Student: A phenylalanine on a loop is the only aromatic residue at this site on the target, a mandelate racemase/muconate lactonizing enzyme C-terminal domain-containing protein from Spirochaetia. How does our 90-residue minibinder meet it?

Target: MRSPLMLEVTAVPAKLMLKTPFHIAHGSCDYRENVFLQMKTDKKTAYGEAAVVPYYGVTKEQILEDLQHTITPEMIRENQTLEVVNSFSYTMSACAYTTAMLGLQEKAPDQSNSNSVRGSSFTIAYISDMQRMLEAIASCGFSTIKLKAGFPDDVQRITLIRERFPDLRIRLDANQGWSFSEAQSIIEQLQDQNIELIEEPIAGSPEALRVLSSLSDIPIILDETVQTLDDLTRYAGSVAGIVVKIAKSGGPQAAKRLIQEAEKHSLDVLLSCMVESSLAVTSALTLEPLCKWIDLDGPILLADDPFSGLTYRNELPFGALQELTPSPKLLELFASTKPFILEP

Starting binder: SKEKKTAEMIVKFLIKLFKAVKDLIIPKDEDYAEQLQEIIDLLENGDLEEAKEKIKKVKEELKKDFPDFGEMVEGVPENVQRAMELAKAG

Computed backbone of the complex, before any changes:
């Protein structure tokens, strides 16, 4: 039996401004307002992050309410993590909670060996001006890009990129923006351009995706289409892999279970993130050794990351939750907000 | 020529497409599987005009009986036409 510990839990929204607004098939954004969680005990302070994605219809107020109504002192004192993920109304809330619980642990997670094949991509948003697009790619400092696709000029843009950058690793993300006919034609025209993978070419059936997968060696990877374990089972024979985001899964431990289930179905995993700070990416890092690809550029896209302590070496992030430092601005937000759990 | 090579690549790609669709339809309807094989044979033989006409007919029947399969081949007649035009240009 542990003696009662001081517990102080606070949640605050904070804006994550982007360096450059970007556009995807679902729309555009110039900031996100994520919810941050602070858990204090008499031994340690730890933090969590809940992504708030306006396109999904989830608001910061809903996330705040979920955290405040679901987290109990008993959950924290008993070190409940994976077993309480389903108690939250939103997986993003569960992610914030379980990231904070990981941060309270005394052991830092091990980092995998760096591998150039596993380096993160950098996201290149849609830029219709071809010269500006090439300049953005040249200056991004990454040897792997994720090009936002789903636009009428996709083949022209990709062909020009390959001509200019013969050694660049290119991933495509169409966000379900192609019809089957368009996807078929685009794959036919690009099969010799050394494309590393295609995320979400169409909003299609397992049968349609299986046909597309059979047309070339380019792996098809599903993000939006696979939300549940049932979705994973439905699509397993039709694609090469899935995208895993801790925010969608309910945190790093829930995401690990999803990755293990994907392995049972011979699905590879692309570890990705939402627009999230170094906190969320660091929470996800223990999963990197289990994944074939990573796409962990969230913090790089931010003008002002509320956490420091994550670094990139050979385009691979390194960090530990216990070693991250919140910004003075974020600390002031916590200090000026009344805790929703206060047990002295 | 470049145009001739492009036409050959289109035809090879379409053969892959029809083989994949045929494999999906075999457990559902052997008559459609046979018709798809006939299309594959025409494409492999280079009989592009005859293949195009058979594809149009099978597409319209598939749209009635198996709409999802009809969708998978919806744009194919235009792809065959493009291959025919490129073969003439080369």
């Amino acid at each position: 039996m542990r003696s009662p510990l001081m517990l102080e839990v606070t949640a605050v929204p904070a804006k994550l401004m982007l360096k450059t607004p970007f556009h995807i098939a679902h729309g555009s954004c110039d900031y996100r307002e994520n919810v941050f969680l602070q858990m204090k005990t008499d031994k340690k302070t730890a933090y969590g992050e809940a992504a708030v994605v306006p396109y999904y219809g989830v608001t910061k107020e809903q996330i705040l309410e979920d955290l405040q109504h679901t987290i109990t002192p008993e959950m924290i004192r008993e070190n409940q993590t994976l077993e309480v993920v389903n108690s939250f109304s939103y997986t993003m809330s569960a992610c914030a909670y379980t990231t904070a619980m990981l941060g309270l642990q005394e052991k830092a997670p091990d980092q995998s060996n760096s591998n150039s094949v596993r380096g993160s991509s950098f996201t290149i948003a849609y830029i219709s001006d071809m010269q500006r697009m090439l300049e953005a790619i040249a200056s991004c400092g990454f040897s792997t890009i994720k090009l936002k696709a789903g636009f009428p000029d996709d083949v022209q843009r990709i062909t020009l990129i390959r001509e200019r950058f013969p050694d660049l690793r290119i991933r495509l993300d169409a966000n379900q923006g192609w019809s089957f006919s368009e996807a078929q034609s685009i794959i036919e025209q690009l099969q010799d351009q050394n494309i590393e993978l295609i995320e979400e070419p169409i909003a299609g059936s397992p049968e349609a995706l299986r046909v597309l997968s059979s047309l070339s060696d380019i792996p098809i990877i599903l993000d939006e289409t696979v939300q549940t374990l049932d979705d994973l089972t439905r699509y397993a024979g039709s694609v090469a892999g899935i995208v895993v985001k801790i925010a969608k899964s309910g945190g790093p431990q829930a995401a690990k279970r999803l990755i293990q289930e994907a392995e049972k179905h011979s699905l590879d995993v692309l570890l990705s993130c939402m627009v999230e700070s170094s906190l969320a990416v660091t929470s996800a890092l223990t999963l990197e050794p289990l994944c074939k690809w990573i796409d962990l550029d969230g913090p790089i896209l931010l003008a002002d990351d509320p956490f420091s302590g994550l670094t990139y070496r050979n385009e691979l992030p390194f960090g530990a939750l216990q070693e991250l430092t919140p910004s003075p601005k974020l600390l002031e937000l916590f200090a000026s907000t009344k805790p929703f759990i206060l047990e002295p | 020529s470049k145009e001739k090579k492009t036409a050959e690549m289109i035809v090879k790609f379409l053969i892959k497409l029809f083989k994949a669709v045929k494999d999906l339809i075999i457990p559902k309807d052997e008559d459609y599987a046979e018709q798809l094989q006939e299309i594959i044979d025409l494409l492999e033989n280079g009989d592009l005009e005859e293949a195009k006409e058979k594809i149009k007919k099978v597409k319209e029947e598939l749209k009635k009986d198996f709409p999802d399969f009809g969708e998978m081949v919806e744009g194919v007649p235009e792809n065959v036409q493009r291959a025919m035009e490129l073969a003439k240009a080369g």

Tutor: That is the target's F180, touched by the binder's M72 in helix 4. From helix 1, F13, K16 and L17 lie against target L215, and A20 and L24 against V211. Binder R82 forms a salt bridge with target E188. Throughout, positions up to 90 are the binder's and higher ones the target's. Every structure and outcome here is computed, with nothing measured. Each candidate is compared with the parent, the best design so far.

Student: What do K16V and A20W do in helix 1?

Tutor: The candidate ranks far lower. K16 lies against L215 and A20 against V211 in the parent, but the variant has no reliable placement. Tryptophan may be too bulky, though either substitution could be responsible.

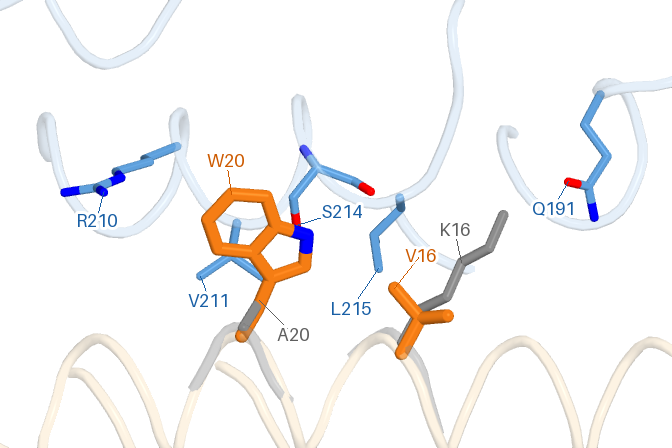
A20W and K16V are overlaid on the parent's pose near V211 and L215, with old side chains gray, new ones orange and target residues blue. These views use one predicted model apiece and draw its polar contacts as dashes; the discussion ignores those that don't recur across predictions.

Student: And A20M alone?

Tutor: It scores far below the parent. Alanine's methyl group fits against V211, while methionine leaves the binding arrangement uncertain. Both are hydrophobic, so limited room is the likely explanation.

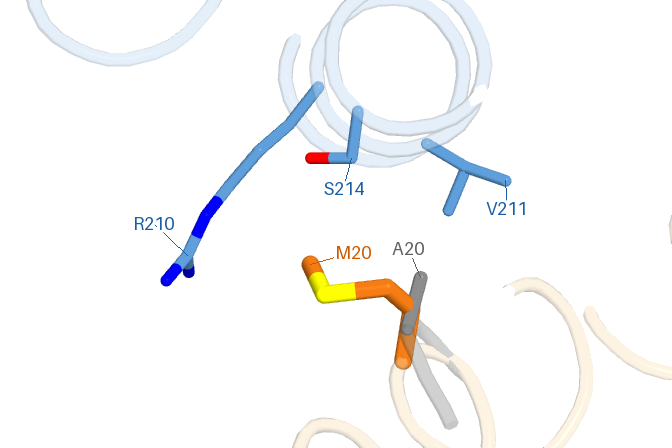
A20M is shown with target R210, V211 and S214.

Student: How about V21I with D68E?

Tutor: This pair ranks higher and is carried forward. I21 only grazes V211, as valine does. In helix 4, D68 has no consistent contact, whereas the longer E68 hydrogen-bonds to S205, despite nearby E207 sharing its negative charge. The extra reach may help, but the substitutions are not tested separately.

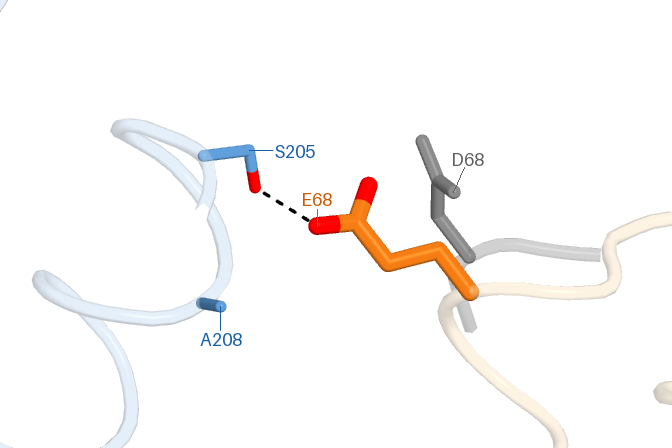
D68E appears beside target S205 and A208.

Student: What comes of N79S in helix 4?

Tutor: It ranks about level, so the parent stays. A faint contact with Q184 gives way to a hydrogen bond with E188. A new surface hydrogen bond need not pay, perhaps because water already satisfies both partners.

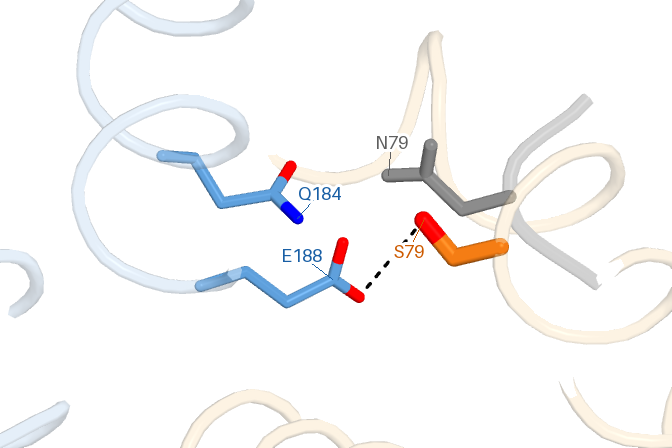
N79S is drawn with target Q184 and E188.

Student: What about A20S, D23E and G75A?

Tutor: Together they are expected to help, and all join the parent. Serine stays small, keeps alanine's contact with V211 and adds a hydrogen bond to S214. Position 23 has no lasting contact either way. A75 brushes S181, which glycine does not, and may steady helix 4. Their individual shares are unknown.

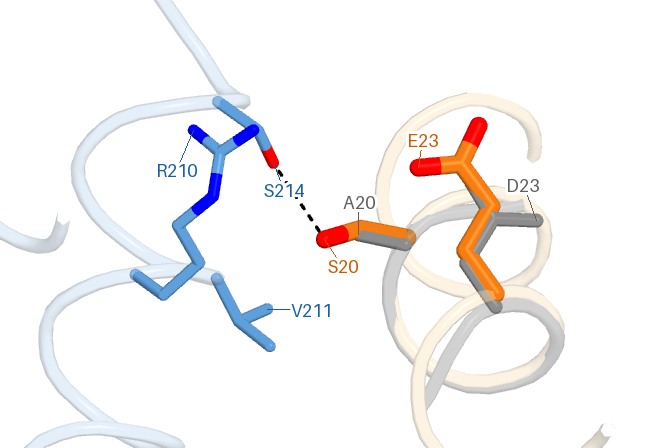
A20S and D23E are shown near target R210, V211 and S214.

Student: Suppose we combine S20Y, I21M and N79S.

Tutor: A much weaker binder is expected, with no trustworthy pose. In the parent, S20 and I21 rest on V211, S20 bonds to S214, and N79 now hydrogen-bonds to Q184. Crowding by tyrosine would fit the A20M result, although the other substitutions may contribute.

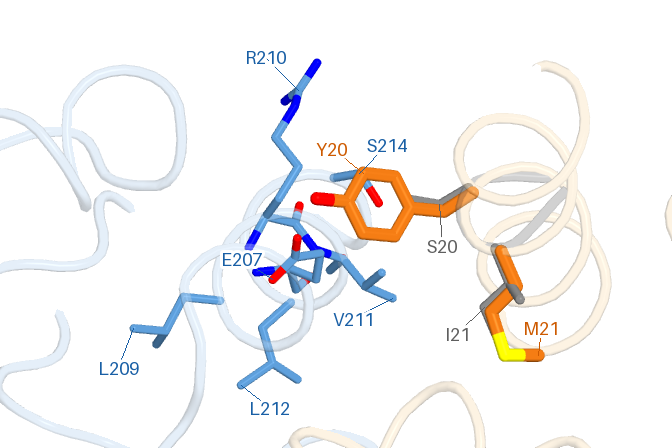
S20Y and I21M are overlaid on the parent's pose near R210, V211 and S214.

Student: How do I10E and I21K fare?

Tutor: They rank much lower, and the binder cannot be placed with confidence. I10 skims E188, where glutamate could bring repulsion. I21 sits against V211, which offers lysine's charge no partner. Either change might also disturb the binder's fold.

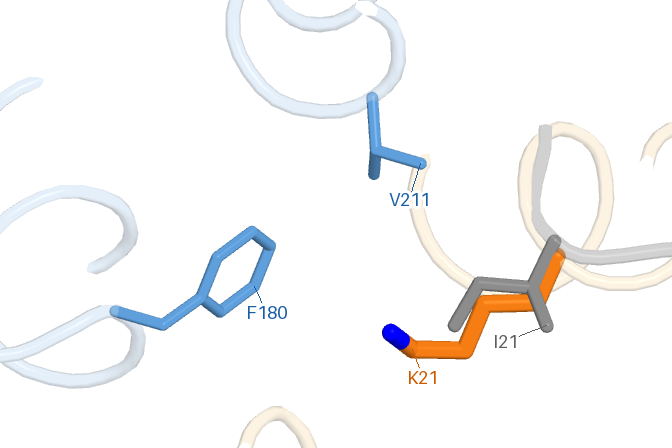
I21K is overlaid on the parent's pose near F180 and V211.

Student: And K59A, in helix 3?

Tutor: It scores above the parent and replaces it. Neither lysine nor alanine holds a contact with the target here, so the contacts do not explain the gain.

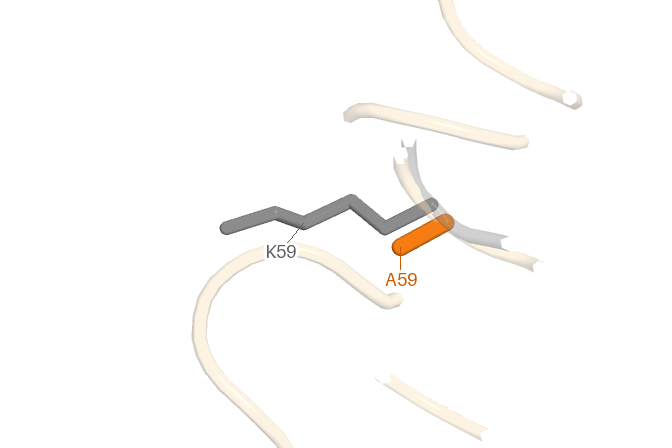
K59A is shown with no target residue close enough to draw.

Student: What happens with L17T, L24R and V76S?

Tutor: These are expected to hurt badly, and no dependable pose emerges. The parent's L17 nestles against F180, Q184 and L215, L24 leans on E207, and V76 has no regular target contact. All three become more polar, plausibly weakening packing at the interface or within the binder.

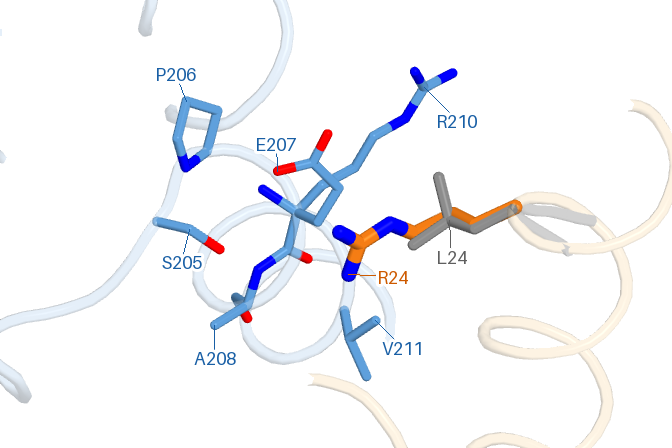
L24R is overlaid on the parent's pose near E207, R210 and V211.

Student: Take I10R, F13I and M72H together.

Tutor: That candidate scores far below the parent. Its position on the target is unresolved. In the parent, I10 grazes E188, F13 spans Q184, I187, E188, Q191 and L215, and M72 covers F180, A208 and V211. Histidine may suit that nonpolar patch poorly, but no single cause is established.

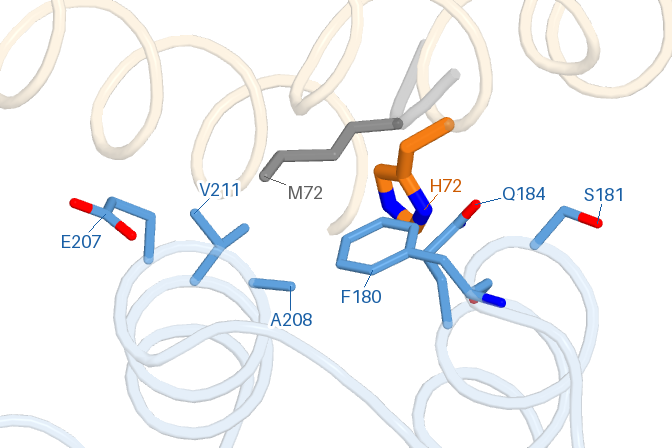
M72H is overlaid on the parent's pose near F180, A208 and V211.

Student: What about F13I with D31K and A33G?

Tutor: This combination is expected to be a stronger binder and becomes the parent. I13 keeps only the E188 and L215 contacts from phenylalanine's broad footprint, while binder M9 now settles against Q191. Positions 31 and 33, in helix 2, make no sustained target contact before or after. The source of the gain is unclear, but position 13 evidently needs no ring, which shifts suspicion in the previous candidate toward I10R and M72H.

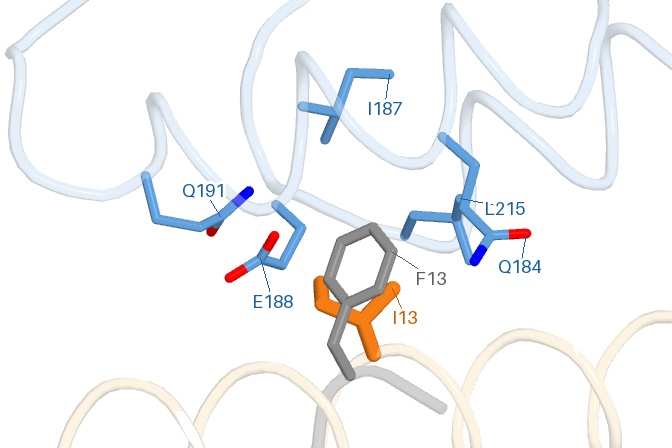
F13I is drawn with target Q184, I187, E188, Q191 and L215.

Student: How do E23R, L24Q and E68L compare?

Tutor: They rank far lower, without a credible pose. E23 just reaches R210, which arginine might repel. L24 lies along E207 and R210, and glutamine is less hydrophobic. Leucine cannot make E68's hydrogen bond to S205. Any of these could matter.

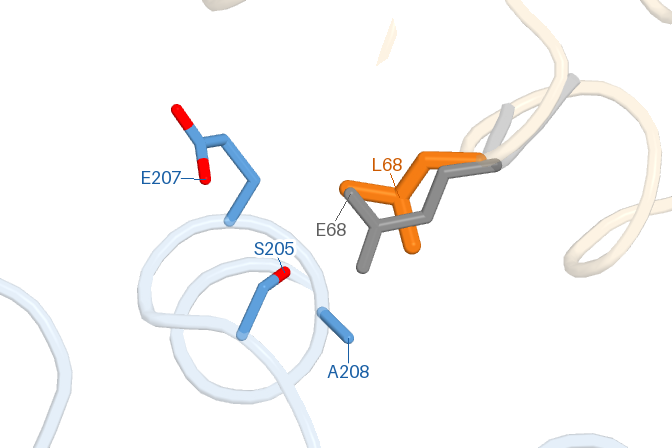
E68L is overlaid on the parent's pose near S205, E207 and A208.

Student: And S20N, E23L and M72Y?

Tutor: The prediction is a far weaker binder, with uncertain placement. The substitutions affect S20's contacts with V211 and S214, E23's light touch on R210, and M72's fit against F180, A208 and V211. Asparagine and tyrosine may crowd their positions, though neither is isolated.

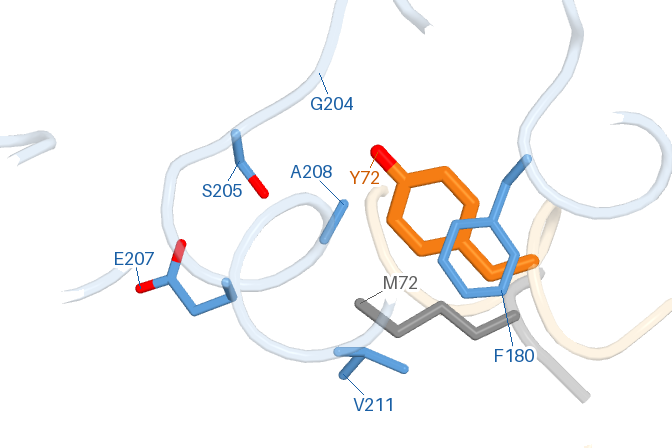
M72Y appears with target F180, E207, A208 and V211.

Student: What does M9N do in helix 1?

Tutor: It scores about even with the parent and is not kept. Methionine rests on Q191, whereas asparagine only brushes E188 and Q191, suggesting that this contact contributes little.

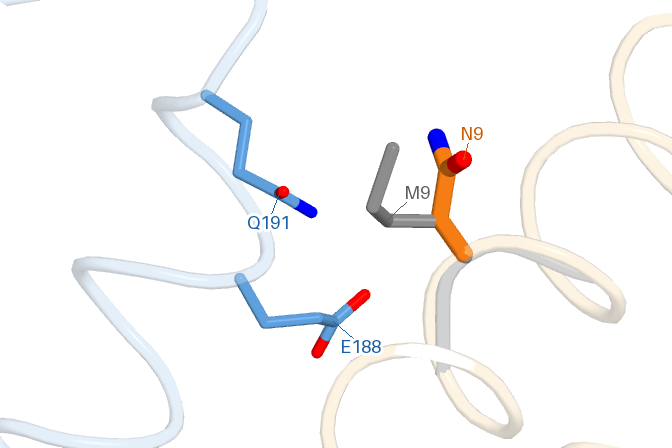
M9N is shown beside target E188 and Q191.

Student: How about L17Y with E23D?

Tutor: They are expected to hurt greatly. Y17 adds Q184 and L215 to leucine's current contacts with F180 and V211, while D23 no longer reaches R210. Binder K16 shifts from L215 to S214, E71 meets F180, and N79 meets E188, but I13 loses E188 and S20 loses its hydrogen bond to S214. Since earlier parents tolerate D23, the likelier cause is tyrosine pushing the interface out of alignment.

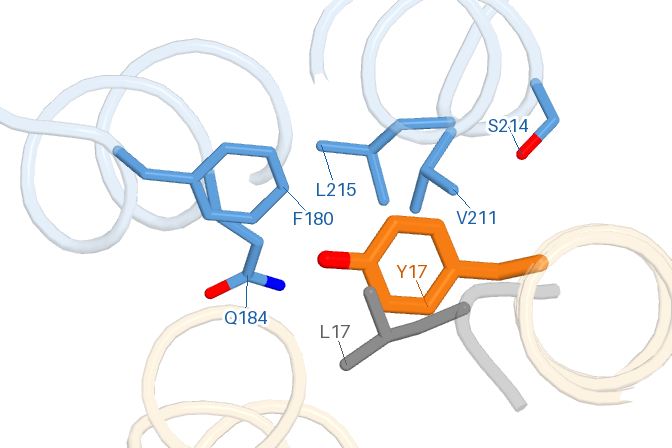
L17Y is drawn with target F180, Q184, V211 and L215.

Student: What follows from L17M, E68D and M72R?

Tutor: The candidate ranks much lower and has no convincing pose. L17 and M72 both meet F180 and V211 in the parent, so arginine could put a charge into a nonpolar patch. Aspartate may also fall short of E68's partner, S205. Methionine's own effect at 17 remains unknown.

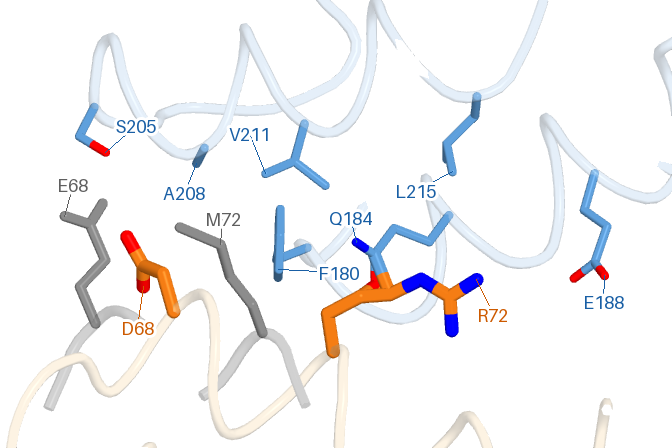
M72R and E68D are shown near target F180, S205, A208 and V211.

Student: Which design is best overall?

Tutor: The one carrying F13I, A20S, V21I, D23E, D31K, A33G, K59A, D68E and G75A. It ranks far higher than the start, and its predicted interface is confident.

Final binder: SKEKKTAEMIVKILIKLFKSIKELIIPKDEKYGEQLQEIIDLLENGDLEEAKEKIKKVAEELKKDFPEFGEMVEAVPENVQRAMELAKAG

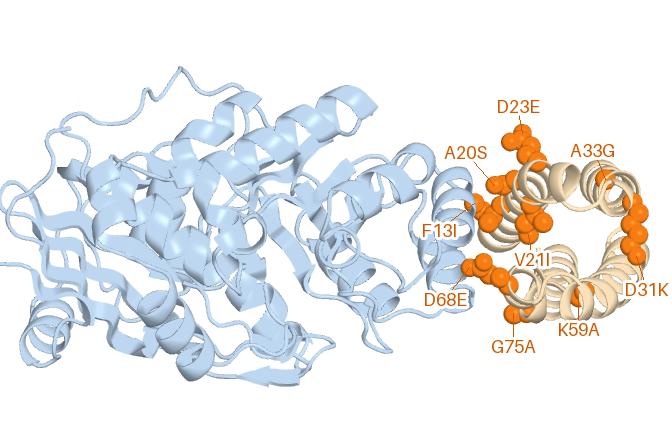
The whole final complex shows the target in pale blue, the binder in pale orange and side chains differing from the start as orange spheres.

Student: So what does this target want from a binder?

Tutor: The predictions favor moderately sized hydrophobic side chains over its nonpolar patch: L17 and M72 on F180 and V211, I21 on V211, and I13 against L215 and E188. Around them, K16 rests on L215, I10 on E188, L24 along E207 and R210, and F69 on E207.

They also favor a small residue at 20, where serine can bond to S214, and glutamate at 68 reaching S205. R82's salt bridge to E188 is present in both the starting and final designs, though never tested. Positions 9 and 79 each tolerate a small polar replacement.

The clearest thing to avoid is bulk at 20. Tyrosine at 17 and charged or polar replacements at 10, 17, 21, 24 and 72 also look unfavorable, although that evidence comes only from combined substitutions.